The starting design was a 121-residue nanobody, modelled with all three CDR loops against a largely hydrophobic patch of its target, an integrating conjugative element protein of the PFL_4695 family from Gammaproteobacteria. Every structure and outcome here was computed, with nothing measured in a lab.

Target: MLPVNTPELIPGKVTSRSLQLPSIGALFLIGDDPDSRQWLSQHAARLAQLHAVGLVVNVSTIAGLQSLRTLAPDILLSPASGSELARRLQLQHYPVLITESTLTQQPSL

Starting nanobody: QVQLVESGGGVVQPGRSLRLSCAASGFISSIVLMGWYRQAPGKQRELVARIAIYDGRTNYADSVKGRFTISRDNSKNTMYLQMNSLKPEDTAVYYCAALDLGSGDLAEYHWGQGTQVTVSS

The predicted pose of the binder on its target:
């Protein structure tokens, strides 16, 4: 149900780091801002290859969500609060890819 | 705790159909995604199909597109996998999975115990 807000997270730089999160799979966080849109467009092929699921953690309108989906039509994008993830991972910014072993803004590396 | 119970597996001939069910119970309010994974002997667990809880959007592994359909009945908290045109390479244990964002641990998938599907002549 829109809007979805995650006050803990804003667009910004994310420094890559190692993780040990068994069973998480490939998961990425974005919002409906221009930086998230550019990042999604740039990395869509790699994210699709990883079978990554996108959580749209700040999005206000159905039109905004649909606009994101047109940028990456092969990727499942779901609005969801990112507040628990942000708190537990001490994360302040998106876009970011989260896997079992890595948290990174640079998915191809 | 989220609990997932699969049913509907069995032995069938190639070209036939099966429907798998996954009943979800427990603290399910923070589940954002459900899906089916499978594991053949000696292989790693692989994605089959996923469905988003928010709006029912789906994706599928290439190997099952056009043959398998994932669906969900919100009123029963039950997810289904309709498997048509089954092939011997579909033989595996099939697992129901749910991605939970609000559990006591970090985001994690919950898994059922699995149901065997065997496709042989």

Numbering runs sequentially along each chain, not by an antibody scheme. In CDR1, Leu33 rested on target Val53 and Leu76. In CDR2, Arg50 hydrogen-bonded to the backbone of target His51, Tyr54 lay against target Met1, Leu2 and Pro79, and Asp55 formed a salt bridge with target Arg69, which binder Arg57 also touched. CDR3 laid Leu101, Leu106 and Ala107 on target leucines and used its backbone to hydrogen-bond with target Arg88 and Ser23. This design was the first baseline.

Within the binder, the p.Leu99Ile/p.Gly102Leu/p.Leu106Tyr/p.Tyr109Leu change sharply decreased predicted affinity for the target. Binder Leu106 had nestled against target Leu21, Arg88 and Leu89, where a bulkier, more polar tyrosine may have fitted poorly. The variant could not be placed reliably, however, and no single replacement could be blamed.

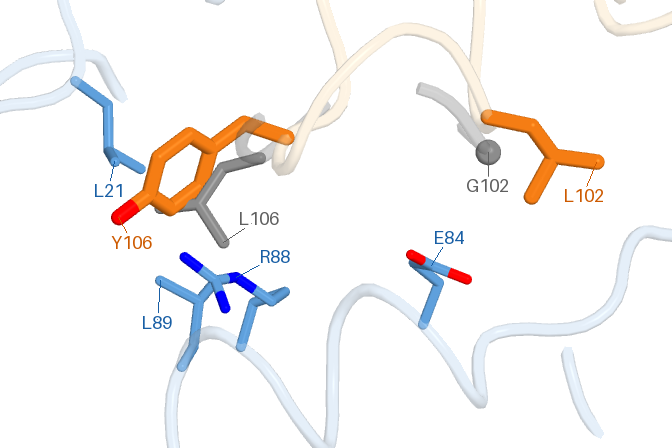
Replacements p.Leu106Tyr/p.Gly102Leu, with old side chains in gray, new ones in orange, and target Leu21, Glu84, Arg88 and Leu89 in blue. Dashes in these pictures mark polar contacts in a single prediction; a bond that most other predictions lack is treated as absent in the text.

The p.Leu99Phe/p.Ala107Asp/p.Tyr109Lys replacements compromised predicted affinity. Binder Phe99 made fuller contact with target Leu27, but position 107 left target Leu85 for Leu21 and Pro22, taking over the backbone bond to Ser23 from binder position 109. Binder Asp105 also lost its hydrogen bond to target Arg88. The loop had apparently shifted, perhaps to keep the new aspartate off a greasy surface.

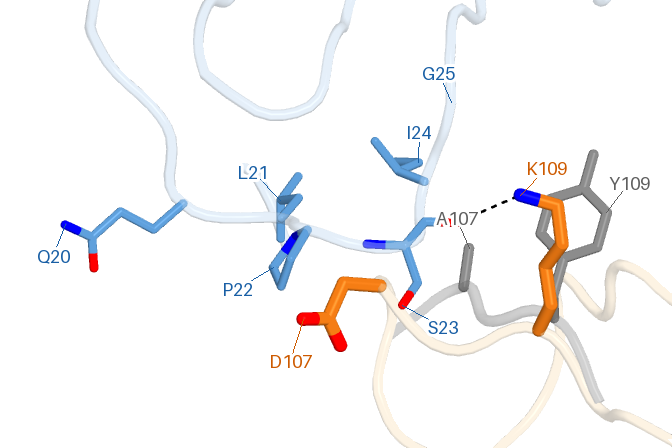
Replacements p.Ala107Asp/p.Tyr109Lys beside target Leu21, Pro22 and Ser23, with the old binder laid onto the new pose.

The p.Val32Gly/p.Arg57Lys/p.Tyr109Leu variant's modelled engagement with the target faded severely, leaving no dependable pose. Lysine kept a positive charge at the position facing target Arg69, while glycine removed a side chain that had only grazed the target. A floppier CDR1 was one possible cause, but the contacts did not settle it.

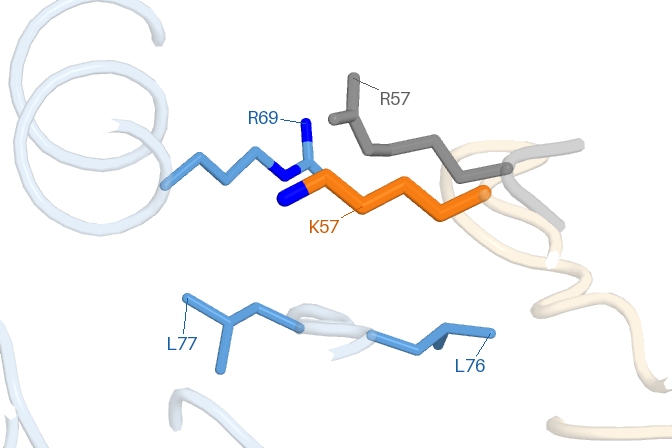
Replacement p.Arg57Lys near target Arg69, Leu76 and Leu77, with the variant laid onto the earlier pose.

On its own, the p.Leu99Trp change greatly decreased the binder's predicted affinity. The leucine had just brushed target Leu27, and with tryptophan no convincing complex emerged. Since the earlier Phe99 variant had still docked, the larger double ring may have exceeded the available room.

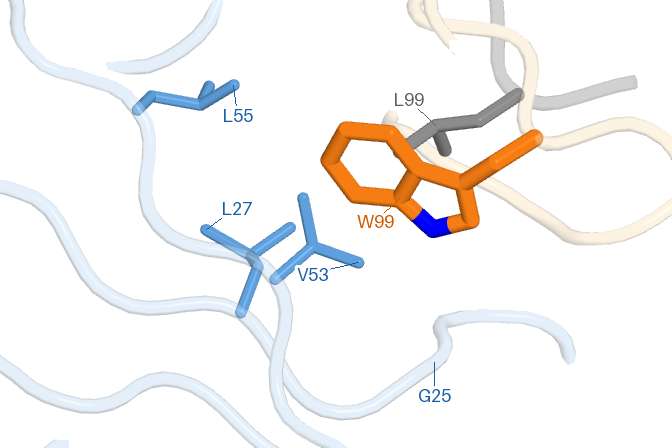
Replacement p.Leu99Trp with target Gly25, Leu27, Val53 and Leu55.

The p.Arg50Lys/p.Tyr54His/p.Leu101Ile/p.Gly102Leu replacements badly compromised computed affinity, and the binder's position became uncertain. Binder Arg50 had reached the backbone of target His51, a bond that the shorter lysine might miss. The side chains touching target Pro79 and Leu55 changed too, so the cause stayed open.

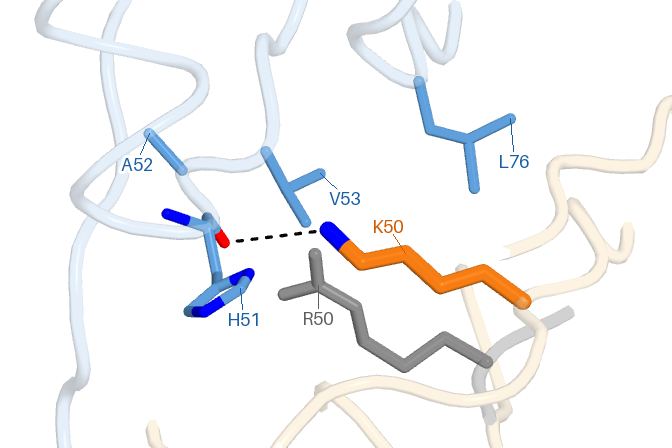
Replacement p.Arg50Lys with target His51, Ala52, Val53 and Leu76.

The p.Tyr54Leu/p.Gly104Ser/p.Asp105Gly/p.Tyr109Gly variant's engagement was predicted to fade drastically, with no trustworthy pose. Binder positions 104, 105 and 109 had all hydrogen-bonded through their backbones. Such bonds need no particular side chain, but they depend on loop shape, which adding and removing glycines could have disturbed.

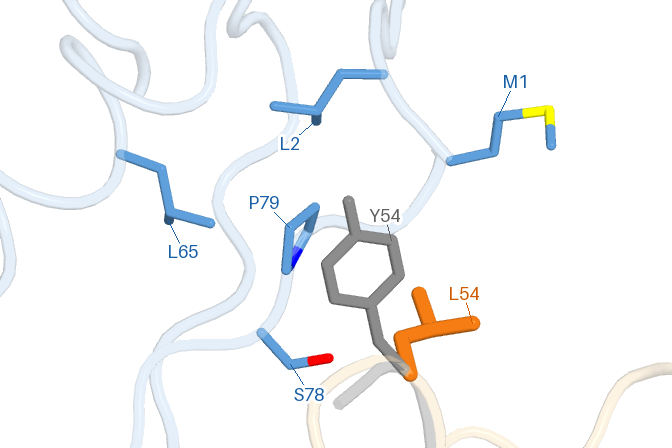
Replacement p.Tyr54Leu near target Met1, Leu2 and Pro79, with the variant laid onto the earlier pose.

Within the binder, the p.Val32Tyr/p.Leu101Met/p.Ser103Glu/p.Ala107Trp change steeply decreased expected affinity. No credible complex remained to inspect. Crowding was plausible, as tryptophan replaced a tiny alanine against target Leu85, and so was repulsion between the new glutamate and target Glu84.

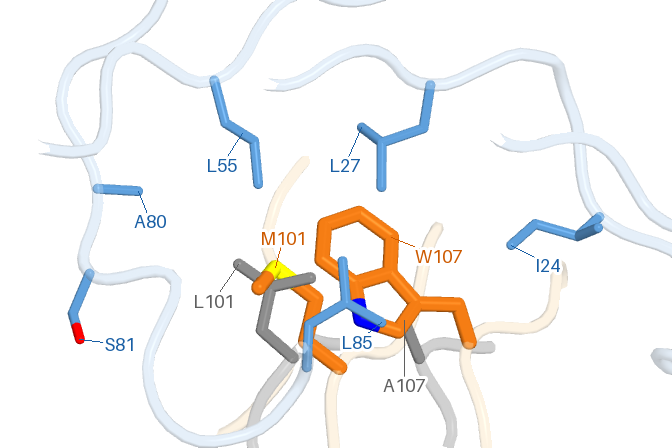
Replacements p.Ala107Trp/p.Leu101Met among target Ile24, Leu27, Leu55 and Leu85.

The p.Leu33Trp/p.Tyr54Val/p.Ala107Leu replacements heavily compromised predicted affinity and left the docking unresolved. All three original side chains had been in contact with hydrophobic target residues. Their successors were hydrophobic too, which suggested that size and shape mattered as well as greasiness.

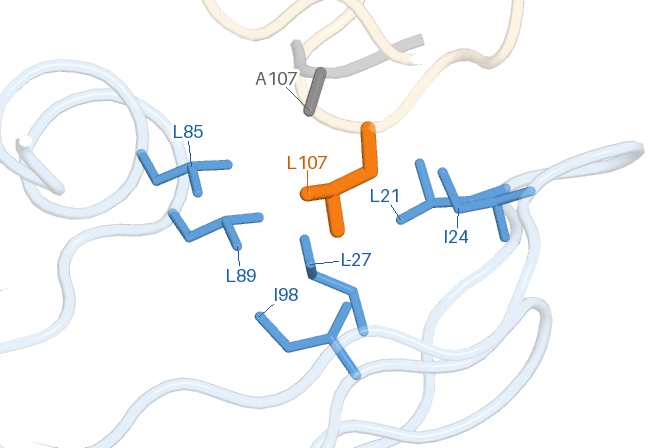
Replacement p.Ala107Leu among target Leu21, Ile24, Leu27 and Leu85.

The p.Arg57Glu variant's modelled engagement intensified greatly, and it became the baseline. Binder Arg57 had held a positive charge close to target Arg69. Glutamate removed that pairing and lay against both Arg69 and Leu76 of the target, so relief of repulsion probably helped in this setting. Elsewhere, binder Tyr54 gained hydrogen bonds to the backbone of target Met1 and Leu2, while binder Ala107 came away from target Leu85.

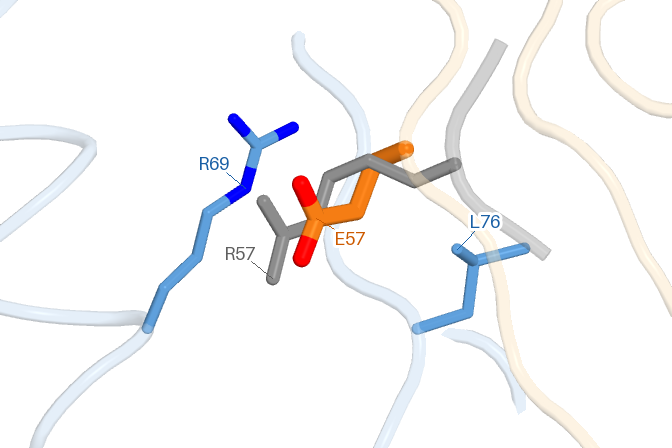
Replacement p.Arg57Glu beside target Arg69 and Leu76.

Within that baseline, the p.Leu33Val/p.Tyr54Phe/p.Tyr109Phe change increased predicted affinity and was carried forward. Lacking a hydroxyl, binder Phe54 gave up the new hydrogen bonds, but its ring added target Val4 to its neighbours. The smaller binder Val33 kept target Leu76 and released Val53, while binder Leu99 settled onto target Val53 and Leu27. Binder Phe109 preserved the backbone bond to target Ser23. Better hydrophobic packing across the set may have outweighed the losses.

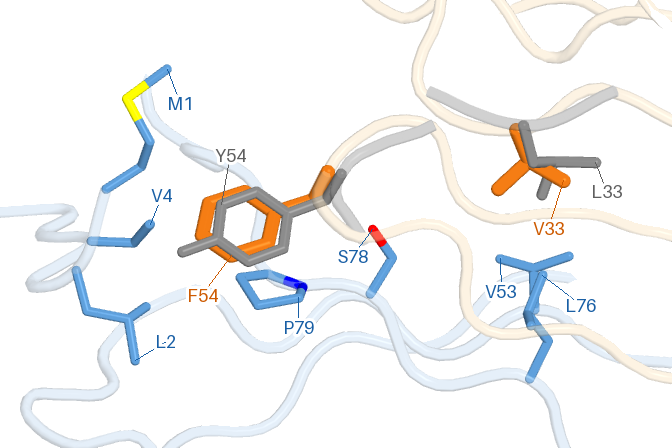
Replacements p.Tyr54Phe/p.Leu33Val with target Met1, Leu2, Val4, Val53, Leu76 and Pro79.

The p.Ala52Leu/p.Phe54Tyr/p.Ala107Pro/p.Phe109Tyr replacements boosted computed affinity, giving a new baseline with both tyrosines restored. Binder Ala107 had by now been resting on target Ile24, and proline also reached target Leu27 and Leu85. Its compact ring may have filled that hydrophobic spot while stiffening the loop, though no variant isolated it. Binder position 52 moved from target Leu76 to Ser78, binder Tyr54 sat against target Leu65 and Pro79, and binder Tyr109 added contact with target Ile24 and Gly25.

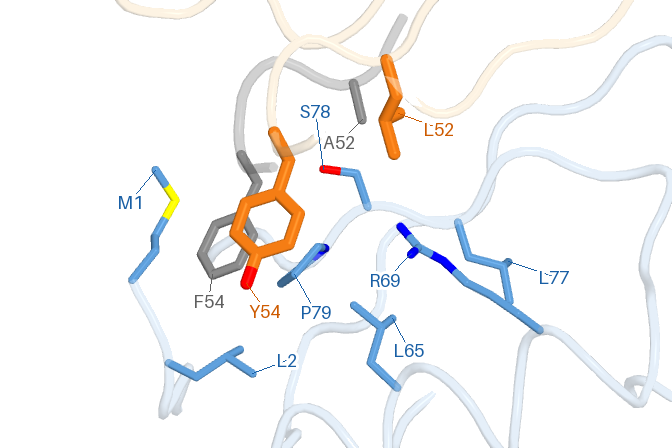
Replacements p.Phe54Tyr/p.Ala52Leu with target Met1, Leu2, Leu65, Ser78 and Pro79.

The p.Val33Lys/p.Tyr54Glu/p.Thr58Ala/p.Pro107Leu variant's predicted engagement faded dramatically, and it had no well-defined place on the target. Charges replaced side chains that had covered target Val53, Leu65 and Pro79. Burying charge on such nonpolar surfaces is costly and likely contributed, possibly along with the loss of the proline.

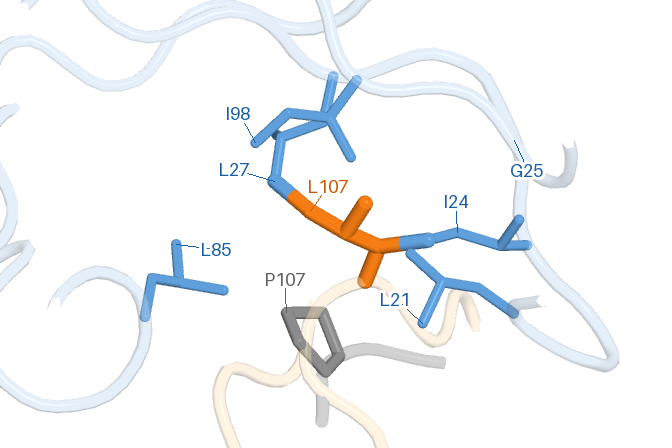
Replacement p.Pro107Leu among target Ile24, Leu27 and Leu85.

Within the binder, the p.Asp55Glu change decreased expected affinity. The charge was the same, but the longer side chain lay on target Pro79 instead of forming the salt bridge with target Arg69. Binder Tyr54 also lost its hold on target Leu65 and Pro79. One extra methylene thus seemed enough to upset both an ion pair and the packing next door.

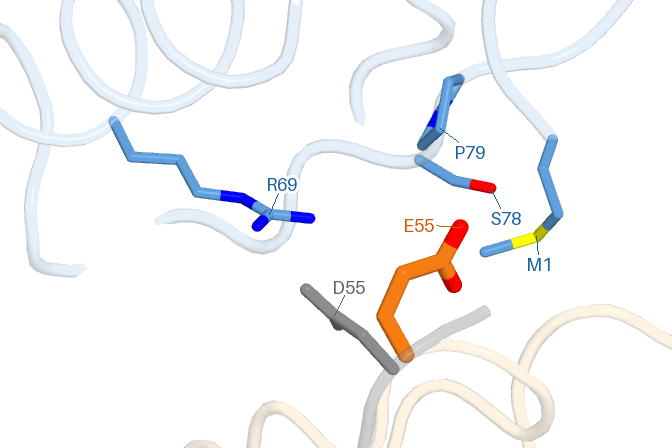
Replacement p.Asp55Glu with target Met1, Arg69, Ser78 and Pro79.

The p.Glu57Arg replacement largely spared predicted affinity, and the baseline kept its glutamate. This reversal traded what had become a salt bridge with target Arg69 for the original like-charge pairing, and binder Tyr54 slipped off target Leu65. The contacts did not explain why it cost so little. Perhaps the replacements adopted in between had made the interface less dependent on this charge.

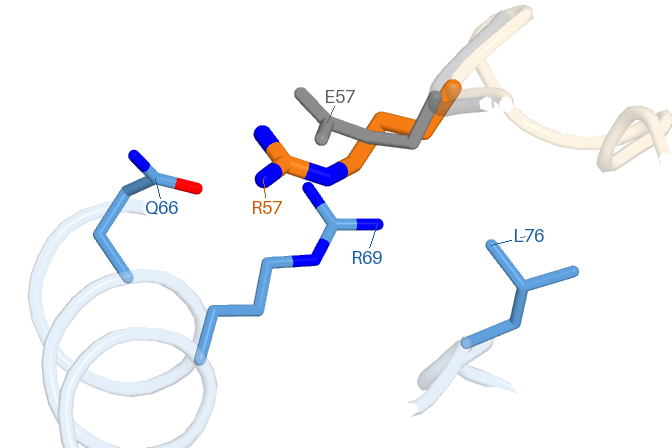
Replacement p.Glu57Arg beside target Gln66, Arg69 and Leu76.

The p.Arg50Tyr/p.Tyr54Leu/p.Glu57Tyr/p.Glu108Thr variant's computed engagement fell away sharply, without a reliable pose. It removed the arginine that bonded to target His51, the ring on target Pro79 and the glutamate paired with target Arg69. Position 57 had just tolerated arginine, which cast some suspicion on the other replacements without clearing tyrosine there.

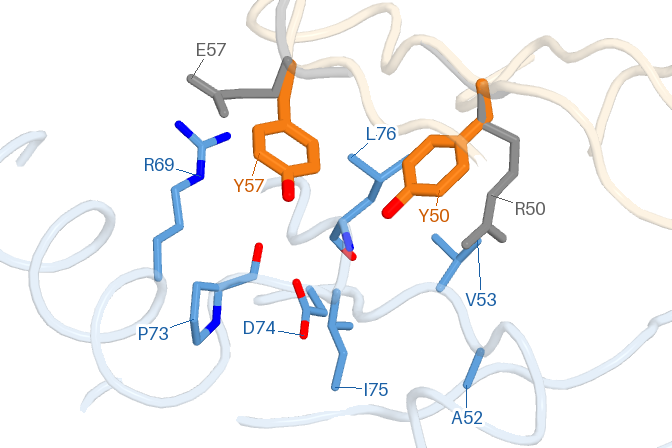
Replacements p.Arg50Tyr/p.Glu57Tyr near target Val53, Arg69, Asp74 and Leu76, with the variant laid onto the earlier pose.

The p.Glu108Arg change did not appreciably alter the binder's predicted affinity, and the baseline stood. Either side chain leaned on target Ser23, suggesting that charge mattered little beside this neutral residue. Binder Tyr54 lost contact with target Leu65, and binder Asn59 lost a hydrogen bond to the backbone of target Asp74, at no evident cost.

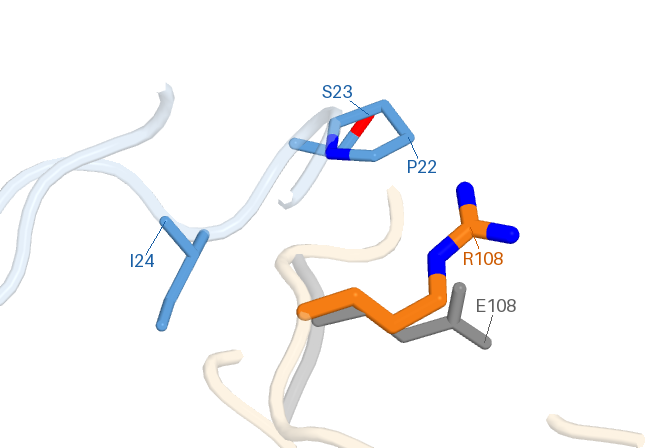
Replacement p.Glu108Arg beside target Pro22, Ser23 and Ile24.

The best design overall carried p.Leu33Val/p.Ala52Leu/p.Arg57Glu/p.Ala107Pro relative to the start. It was predicted to bind far better, with a confidently modelled interface.

Final nanobody: QVQLVESGGGVVQPGRSLRLSCAASGFISSIVVMGWYRQAPGKQRELVARILIYDGETNYADSVKGRFTISRDNSKNTMYLQMNSLKPEDTAVYYCAALDLGSGDLPEYHWGQGTQVTVSS

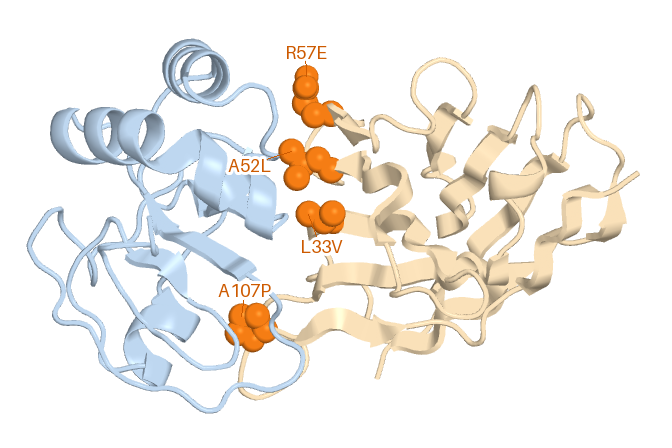
The whole final complex, with the target in pale blue, the binder in pale orange and side chains that differ from the start as orange spheres.

Against this target, the predictions favored closely fitted hydrophobic side chains. In CDR3, that meant Leu99 and Leu101 on target Val53 and Leu55, binder Leu106 on target Leu21 and Leu89, and binder Pro107 among target Ile24, Leu27 and Leu85. Elsewhere in the binder, they favored a modest aliphatic residue at 33, leucine at 52 and an aromatic ring at 54 over target Pro79, although most of these preferences came from grouped replacements.

Among polar contacts, the favored design kept binder Arg50 on the backbone of target His51 and the backbone of binder position 109 paired with target Ser23. Acids faced the target's arginines: binder Asp105 met target Arg88, while target Arg69 was best served by aspartate rather than glutamate at binder position 55. Glutamate at binder position 57 helped greatly in the starting design but mattered little later. The predictions argued against tryptophan at binder position 99 and, less directly, against other bulky additions, charges on the hydrophobic patch and reshuffled glycines in CDR3.